# A nanobody against mycobacterial thioredoxin

This site on thioredoxin from Mycobacteriaceae poses a mixed chemical problem: hydrophobic side chains on helices lie beside a strand with exposed backbone groups, bordered by charged residues. A binder has to cover the nonpolar surface while replacing the hydrogen bonds that polar groups would otherwise make with water. All structures and binding outcomes here came from computation, not experiment.

Target sequence: MTTQDITAERFNETIINNEIVLVDFWASWCGPCRAFAPTFAASSEKHPDVVHAKVDTEAEQQLAAAADIRSIPTLMAFKKGKLVFNQAGALPPAALEELVQKVKEFDIDAAMAEQENGQPE

Starting nanobody: QVQLVESGGGLVQPGGSLRLSCVDSRSSGRYFMSNWYRQAPGKERELVAALLNGIGTSYADSVKGRFTISRDNAKNTVYLQMRDLKPEDTAVYYCNLHSSGTNLGDPWGQGTQVTVSS

Structure prediction before any mutation:
């Protein structure tokens, strides 16, 4: 298993220090969360260059509240610290793989460069 | 309508200080993370500071000990206090706020220019 359990104290450092971070907000009482866990773990083994973080919302209630988690599981994706995906509900394996590929291909710097290279006034 | 307005930039000598502001004209929301980025000409935009609301802060190694991010929740304003500025800090600085329900993040604002020149 290459997934990482993270706490509120480690959340910012995890997001800042890694180019791509996926976050699974979960709890042990949540059946759909348990059903999603193998899919998330398999993705972490396939993509060792992508951090797959898990946040136990029972243990990290302040973080869950700060992130406005209203239902679980919730999956977030960050690229270079920018939130680029935030959806309640689990993803099937094919959809999670597609998300990882889309995040890897998302060019945050080219989009910013196009904004700066837009018509100067 | 999202309106993020960065301000507080300017021309400063090396070793100087500036405080940048990011004002969101929306009502106080459930922002869980507030970030400052910078982009020098011809370079990639880089994250320099992050604040997880009510939890803590983190900084890029290049600015640790010199920059401090903070938030005034009553004014819905995020600050970046920059001290001991160096020519390498010359860039356009952008804020980005993460609120609940955002799938692609908010659009970038126009930024505020910081120029450090002897």

Numbering is sequential along each chain and follows no antibody scheme. Every mutation was in the binder, and each variant was built on the running best, initially the starting nanobody.

## The strand edge and the neighbouring hydrophobic patch

The first variant combined N35Q in CDR1 with N53F in CDR2. N35 had hydrogen-bonded to the backbone of target G81, while N53 only grazed target A66. The variant seemed, in prediction, to bind about as strongly as the start and was not kept. Q35 preserved the bond and F53 remained peripheral, probably leaving little to gain.

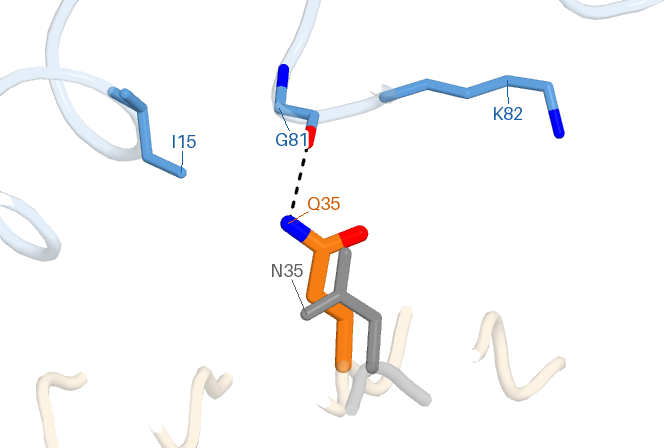
N35Q beside target I15, G81 and K82, with the old side chain gray, the new one orange and target residues blue. In every panel, a dashed line is a polar contact in that particular model; only those that persist from model to model count as bonds in the text.

Next came S58G in CDR2 with H98Q and D106G in CDR3. S58 had rested against target N12, H98 had bonded to the target's G81 backbone and contacted its K82 and L83, and the D106 backbone had bonded to target K82. Bearing these mutations, the binder was predicted to bind more strongly and became the running best. Both glycines made only faint contact, whereas Q98 hydrogen-bonded to the backbones of target G81 and L83. An amide can both donate and accept hydrogen bonds, which plausibly suited this strand edge, though its contribution was not isolated.

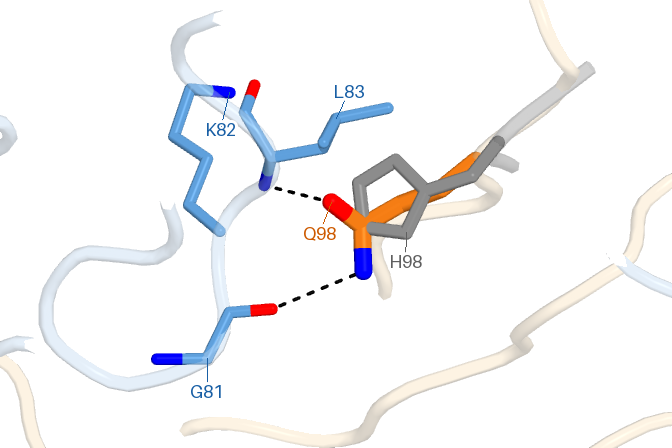
H98Q beside target G81, K82 and L83.

F32D and S100K replaced a CDR1 ring lying against target A66, A67 and F78, and a CDR3 serine whose backbone bonded to target N86. Under this variant, the modelled interaction was heavily disfavoured. No reliable binding arrangement emerged. Putting a carboxylate on a hydrophobic patch was a likely cost, although the lysine may have contributed.

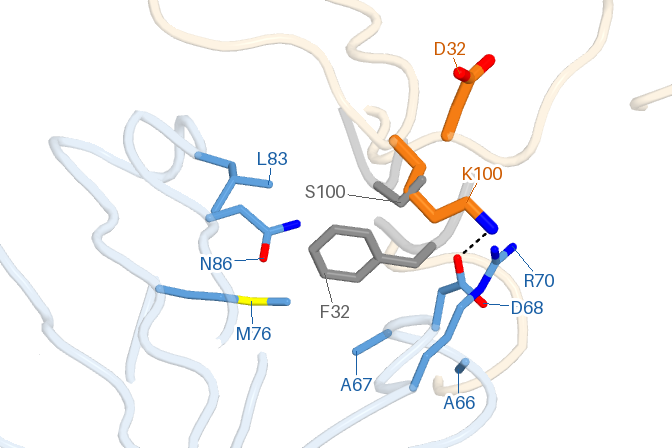
F32D and S100K with target A66, A67, D68, R70 and N86.

## The helical face and the CDR3 contacts

L52P altered a CDR2 leucine that touched target F11 and L63. The mutation rendered the binder less sticky in the prediction. P52 contacted target F11 and N12, and binder Q98 lost its bond to target G81. Proline's constrained backbone may have disturbed how the binder sat.

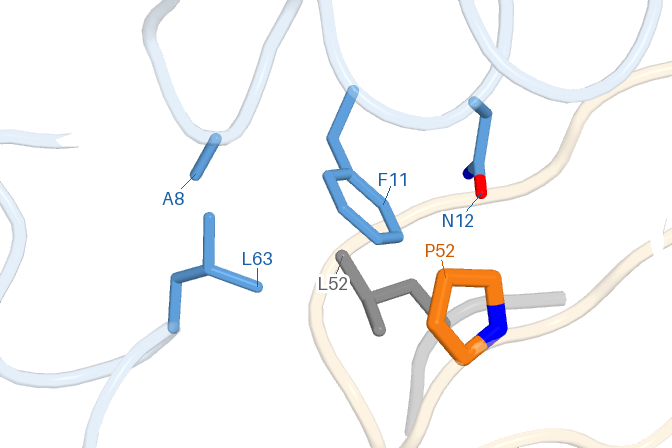
L52P among target A8, F11, N12 and L63.

G58Y, Q98Y and L104I changed a glycine near target N12 and I16, the glutamine at the strand edge, and a CDR3 leucine against target F106. Relative to the running best, this variant was expected to bind far worse. It could not be placed on the target with confidence. The tyrosines may have crowded the interface, but no single mutation could be blamed.

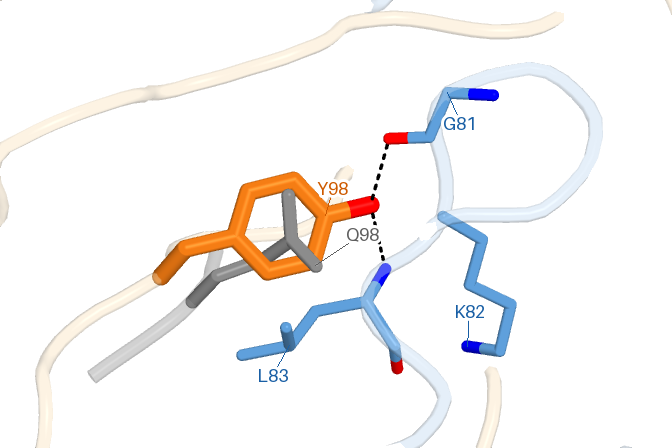
Q98Y beside target G81, K82 and L83.

L52T again replaced the leucine touching target F11 and L63. The binder was now predicted to bind more readily, and the mutation was carried forward. T52 kept contact with target F11 and hydrogen-bonded to target N12, while binder I55 took up target L63. Threonine's methyl and hydroxyl groups apparently matched this boundary between nonpolar and polar surface; neither leucine nor proline offered a side-chain hydrogen bond.

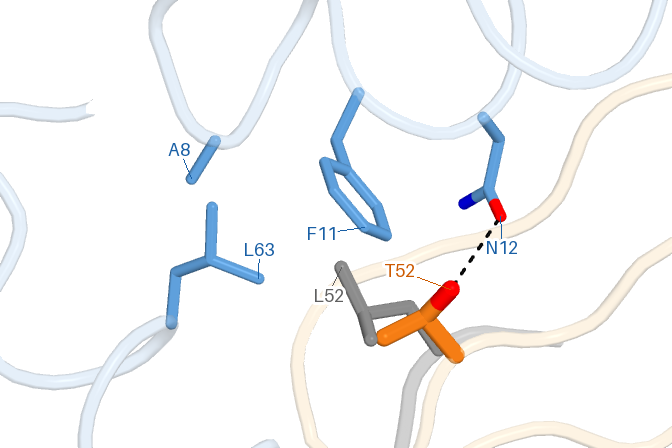
L52T among target A8, F11, N12 and L63.

N103T changed a CDR3 residue that only brushed target L83. Predicted binding seemed about as strong as before, so asparagine stayed. T103 skimmed target L83 through N86, apparently without gaining any firm hold.

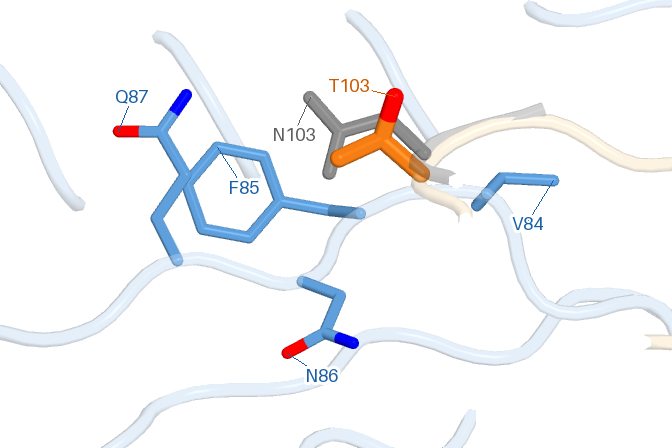
N103T near target V84, F85, N86 and Q87.

G56L, Q98E and S99Y came together. The backbone of G56 in CDR2 had bonded to target N12, Q98 had bridged target G81 and L83, and S99 had grazed the latter. With these mutations, the computed interaction was strongly disfavoured. E98 formed a salt bridge with target K82 but lost the G81 bond, perhaps because a carboxylate cannot donate one. L56 reached target A8 while binder I55 lost target A8 and Q62, suggesting crowding. Y99 found no steady partner.

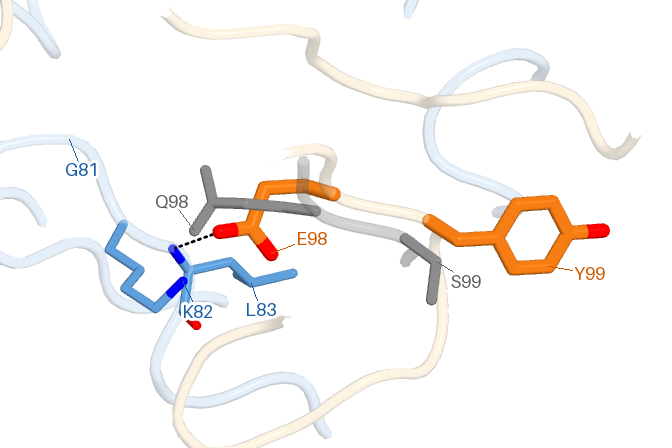
Q98E and S99Y beside target G81, K82 and L83.

## The CDR2 loop and the rim of the site

I55L and Y59K changed CDR2 residues that had, respectively, nestled against target A8, Q62 and L63 and brushed target I16. The pair weakened predicted binding. L55 lost target A8, the K59 backbone bonded to target N17, and the binder shifted, with N35 losing its bond to target G81. A poorer fit at position 55 was one possible cause.

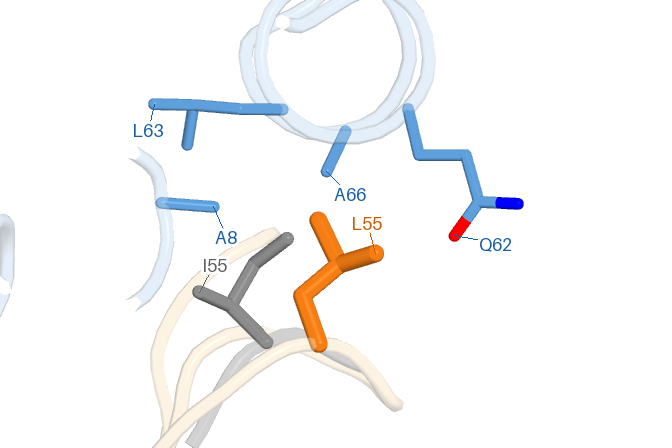
I55L among target A8, Q62, L63 and A66.

G56Q, Y59W and L104F replaced the glycine bonded to target N12, the tyrosine near target I16, and a leucine then touching target V84 and M112. Compared with the running best, predicted binding was far worse. Q56 kept the backbone bond and reached target A8, W59 stayed peripheral, and F104 contacted target V84 and F106. Binder R45 switched its salt bridge from target D109 to E116. These contacts did not clearly explain so large a loss.

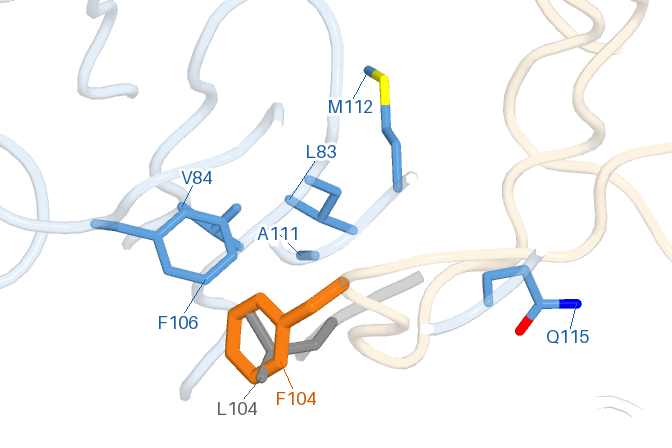
L104F near target L83, V84, F106 and M112.

N53R and G106N altered two lightly engaged residues, the first near target A66 and the second near target K82, M112 and E114. The modelled binder now bound more readily, and both mutations entered the running best. R53 lay against target A66 and hydrogen-bonded to its backbone, while the N106 backbone bonded to target K82. Either could have helped: arginine offered donors that phenylalanine had lacked, and asparagine may have steadied the loop.

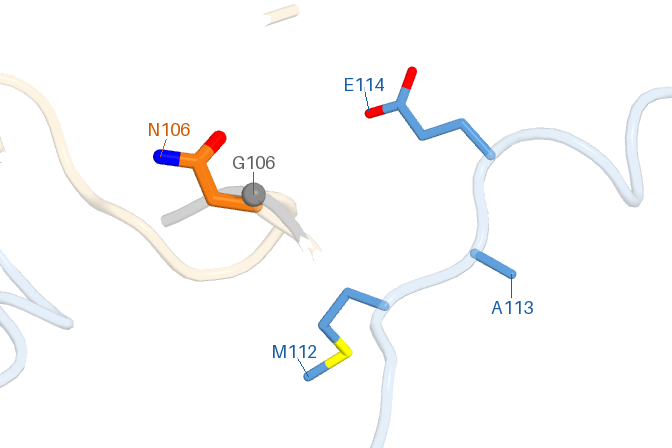
G106N with target M112, A113 and E114.

## The helices around target F11

T52I and N103P replaced the threonine contacting target F11 and N12, and an asparagine that by now touched target K82 and shared a backbone-to-backbone hydrogen bond with target L83. This variant appeared to bind far less strongly in the model. I52 kept both neighbours but lost the hydrogen bond to target N12. P103, which has no backbone NH, lay against target V84, F85 and N86, and binder L104 took over the L83 bond. Lost polarity and altered strand pairing were both plausible costs.

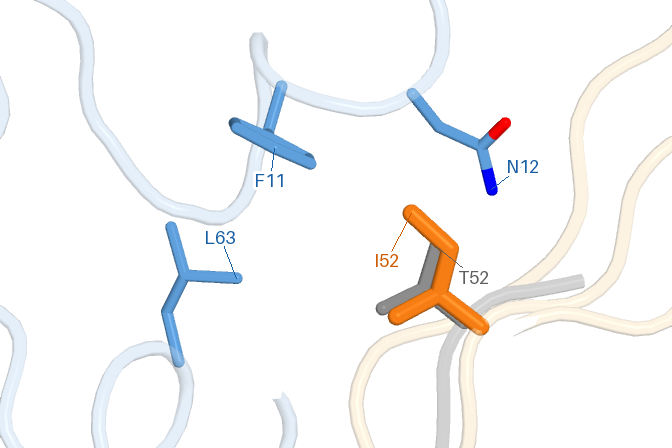
T52I among target F11, N12 and L63.

F32H and T52S changed the ring contacting target F11, A66, A67 and F78, and the threonine spanning target F11 and N12. Carrying both, the binder was predicted to bind much more weakly. No dependable complex emerged. Both mutations reduced nonpolar surface, which may have left the helical patch poorly covered.

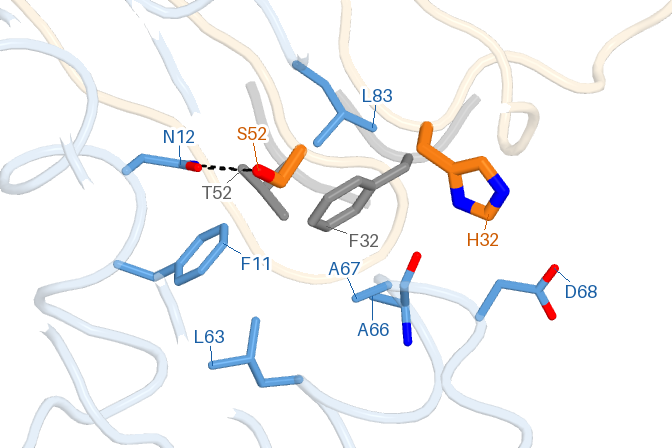
F32H and T52S with target F11, N12, L63, A66 and A67.

I55M alone replaced the isoleucine against target A8, Q62 and L63. Under this mutation, the predicted interaction was greatly disfavoured. M55 exchanged target Q62 for F11, and binder M33 lost its own contact with that ring. The longer, more flexible chain probably fitted less well than compact, branched isoleucine.

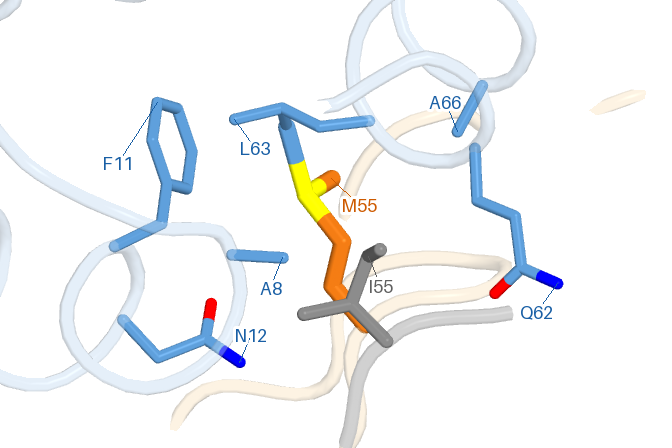
I55M among target A8, F11, Q62 and L63.

## CDR3 along the target strand

Q98Y, this time alone, replaced the glutamine bonded to the backbones of target G81 and L83. It made the modelled binder far less sticky. Y98 rested against target K82 and L83 but made neither bond, suggesting that aromatic packing could not substitute for the amide.

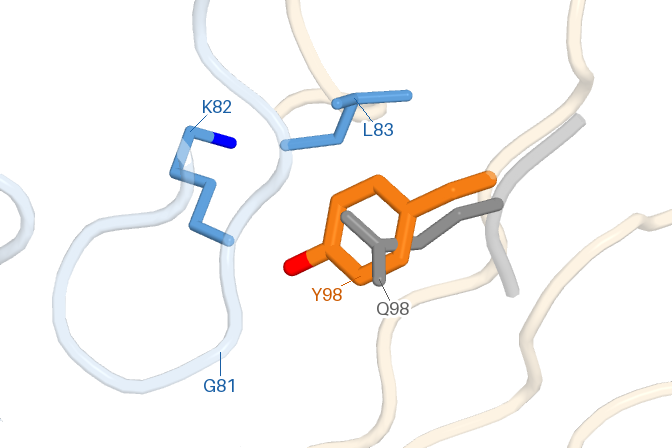
Q98Y with target G81, K82 and L83.

T52I was then paired with T102G, changing the threonine at target F11 and N12 and another lying against target V84 and F85. Relative to the running best, the pair was expected to bind far worse. I52 again lacked the bond to target N12, and G102 merely brushed target N86. Both variants containing T52I fared badly, which cast suspicion on it without isolating it.

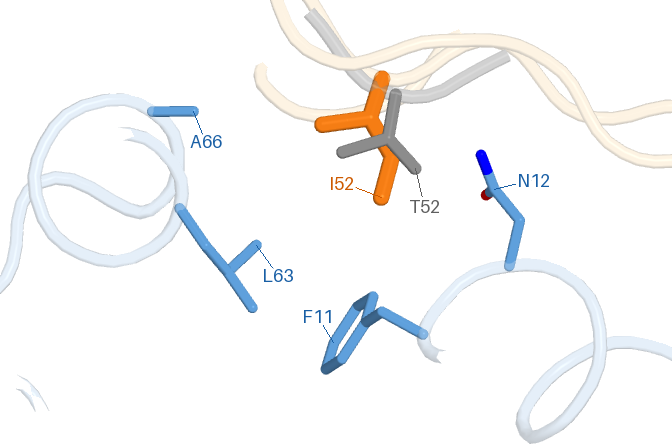
T52I near target F11, N12, L63 and A66.

G101Y and N103Y replaced a glycine grazing target L83 and the asparagine paired with that residue's backbone. The binder was now predicted to bind less readily. Y101 hydrogen-bonded to target D68 and R70, while Y103 spread along target L83 to N86 and bonded to the N86 backbone. These additions perhaps failed to repay the lost L83 pairing and the lost contact between binder W108 and target I108.

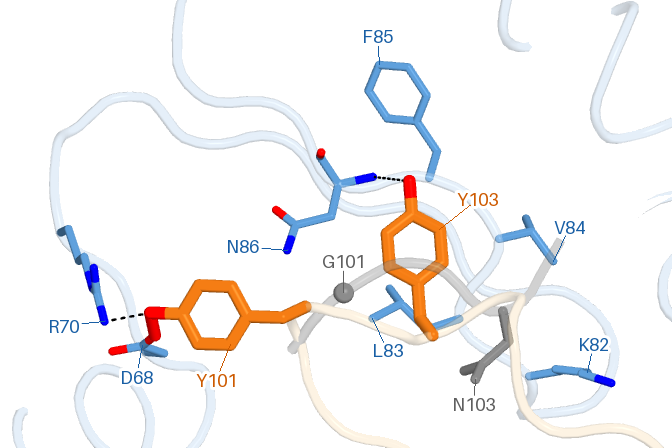
G101Y and N103Y with target D68, R70 and K82 through N86.

## The whole interface

The best design carried L52T, N53R, S58G, H98Q and D106N, the last reached by way of glycine. It was predicted to bind far better than the start, with a confidently modelled interface.

Final sequence: QVQLVESGGGLVQPGGSLRLSCVDSRSSGRYFMSNWYRQAPGKERELVAALTRGIGTGYADSVKGRFTISRDNAKNTVYLQMRDLKPEDTAVYYCNLQSSGTNLGNPWGQGTQVTVSS

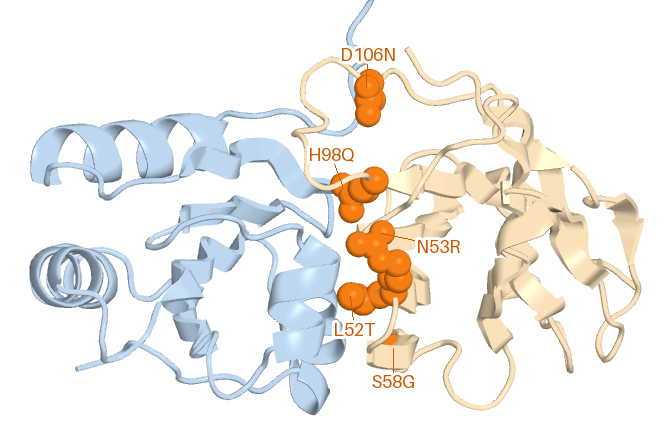
The final complex, with the target pale blue, the binder pale orange and side chains that differ from the start as orange spheres.

On the helices, the predictions favoured hydrophobic cover from binder F32 and M33 over target F11 and F78, and isoleucine at 55 against target A8, Q62 and L63. Position 52 did best with threonine, which combined packing with a hydrogen bond to target N12. R53, bonded to the backbone of target A66, was favoured jointly with N106.

Along the strand, they favoured glutamine at 98 bridging the target's G81 and L83 backbones, alongside backbone bonds from binder S100, N103 and N106. Framework Y37, E44, R45, L47 and W108 also made contacts but were never varied.

The predictions argued against proline at 52, methionine at 55 and tyrosine at 98. Less certainly, because the mutations came in combinations, they discouraged polar residues at 32, isoleucine at 52, larger residues at 56 and changes that broke the backbone pairing at 103.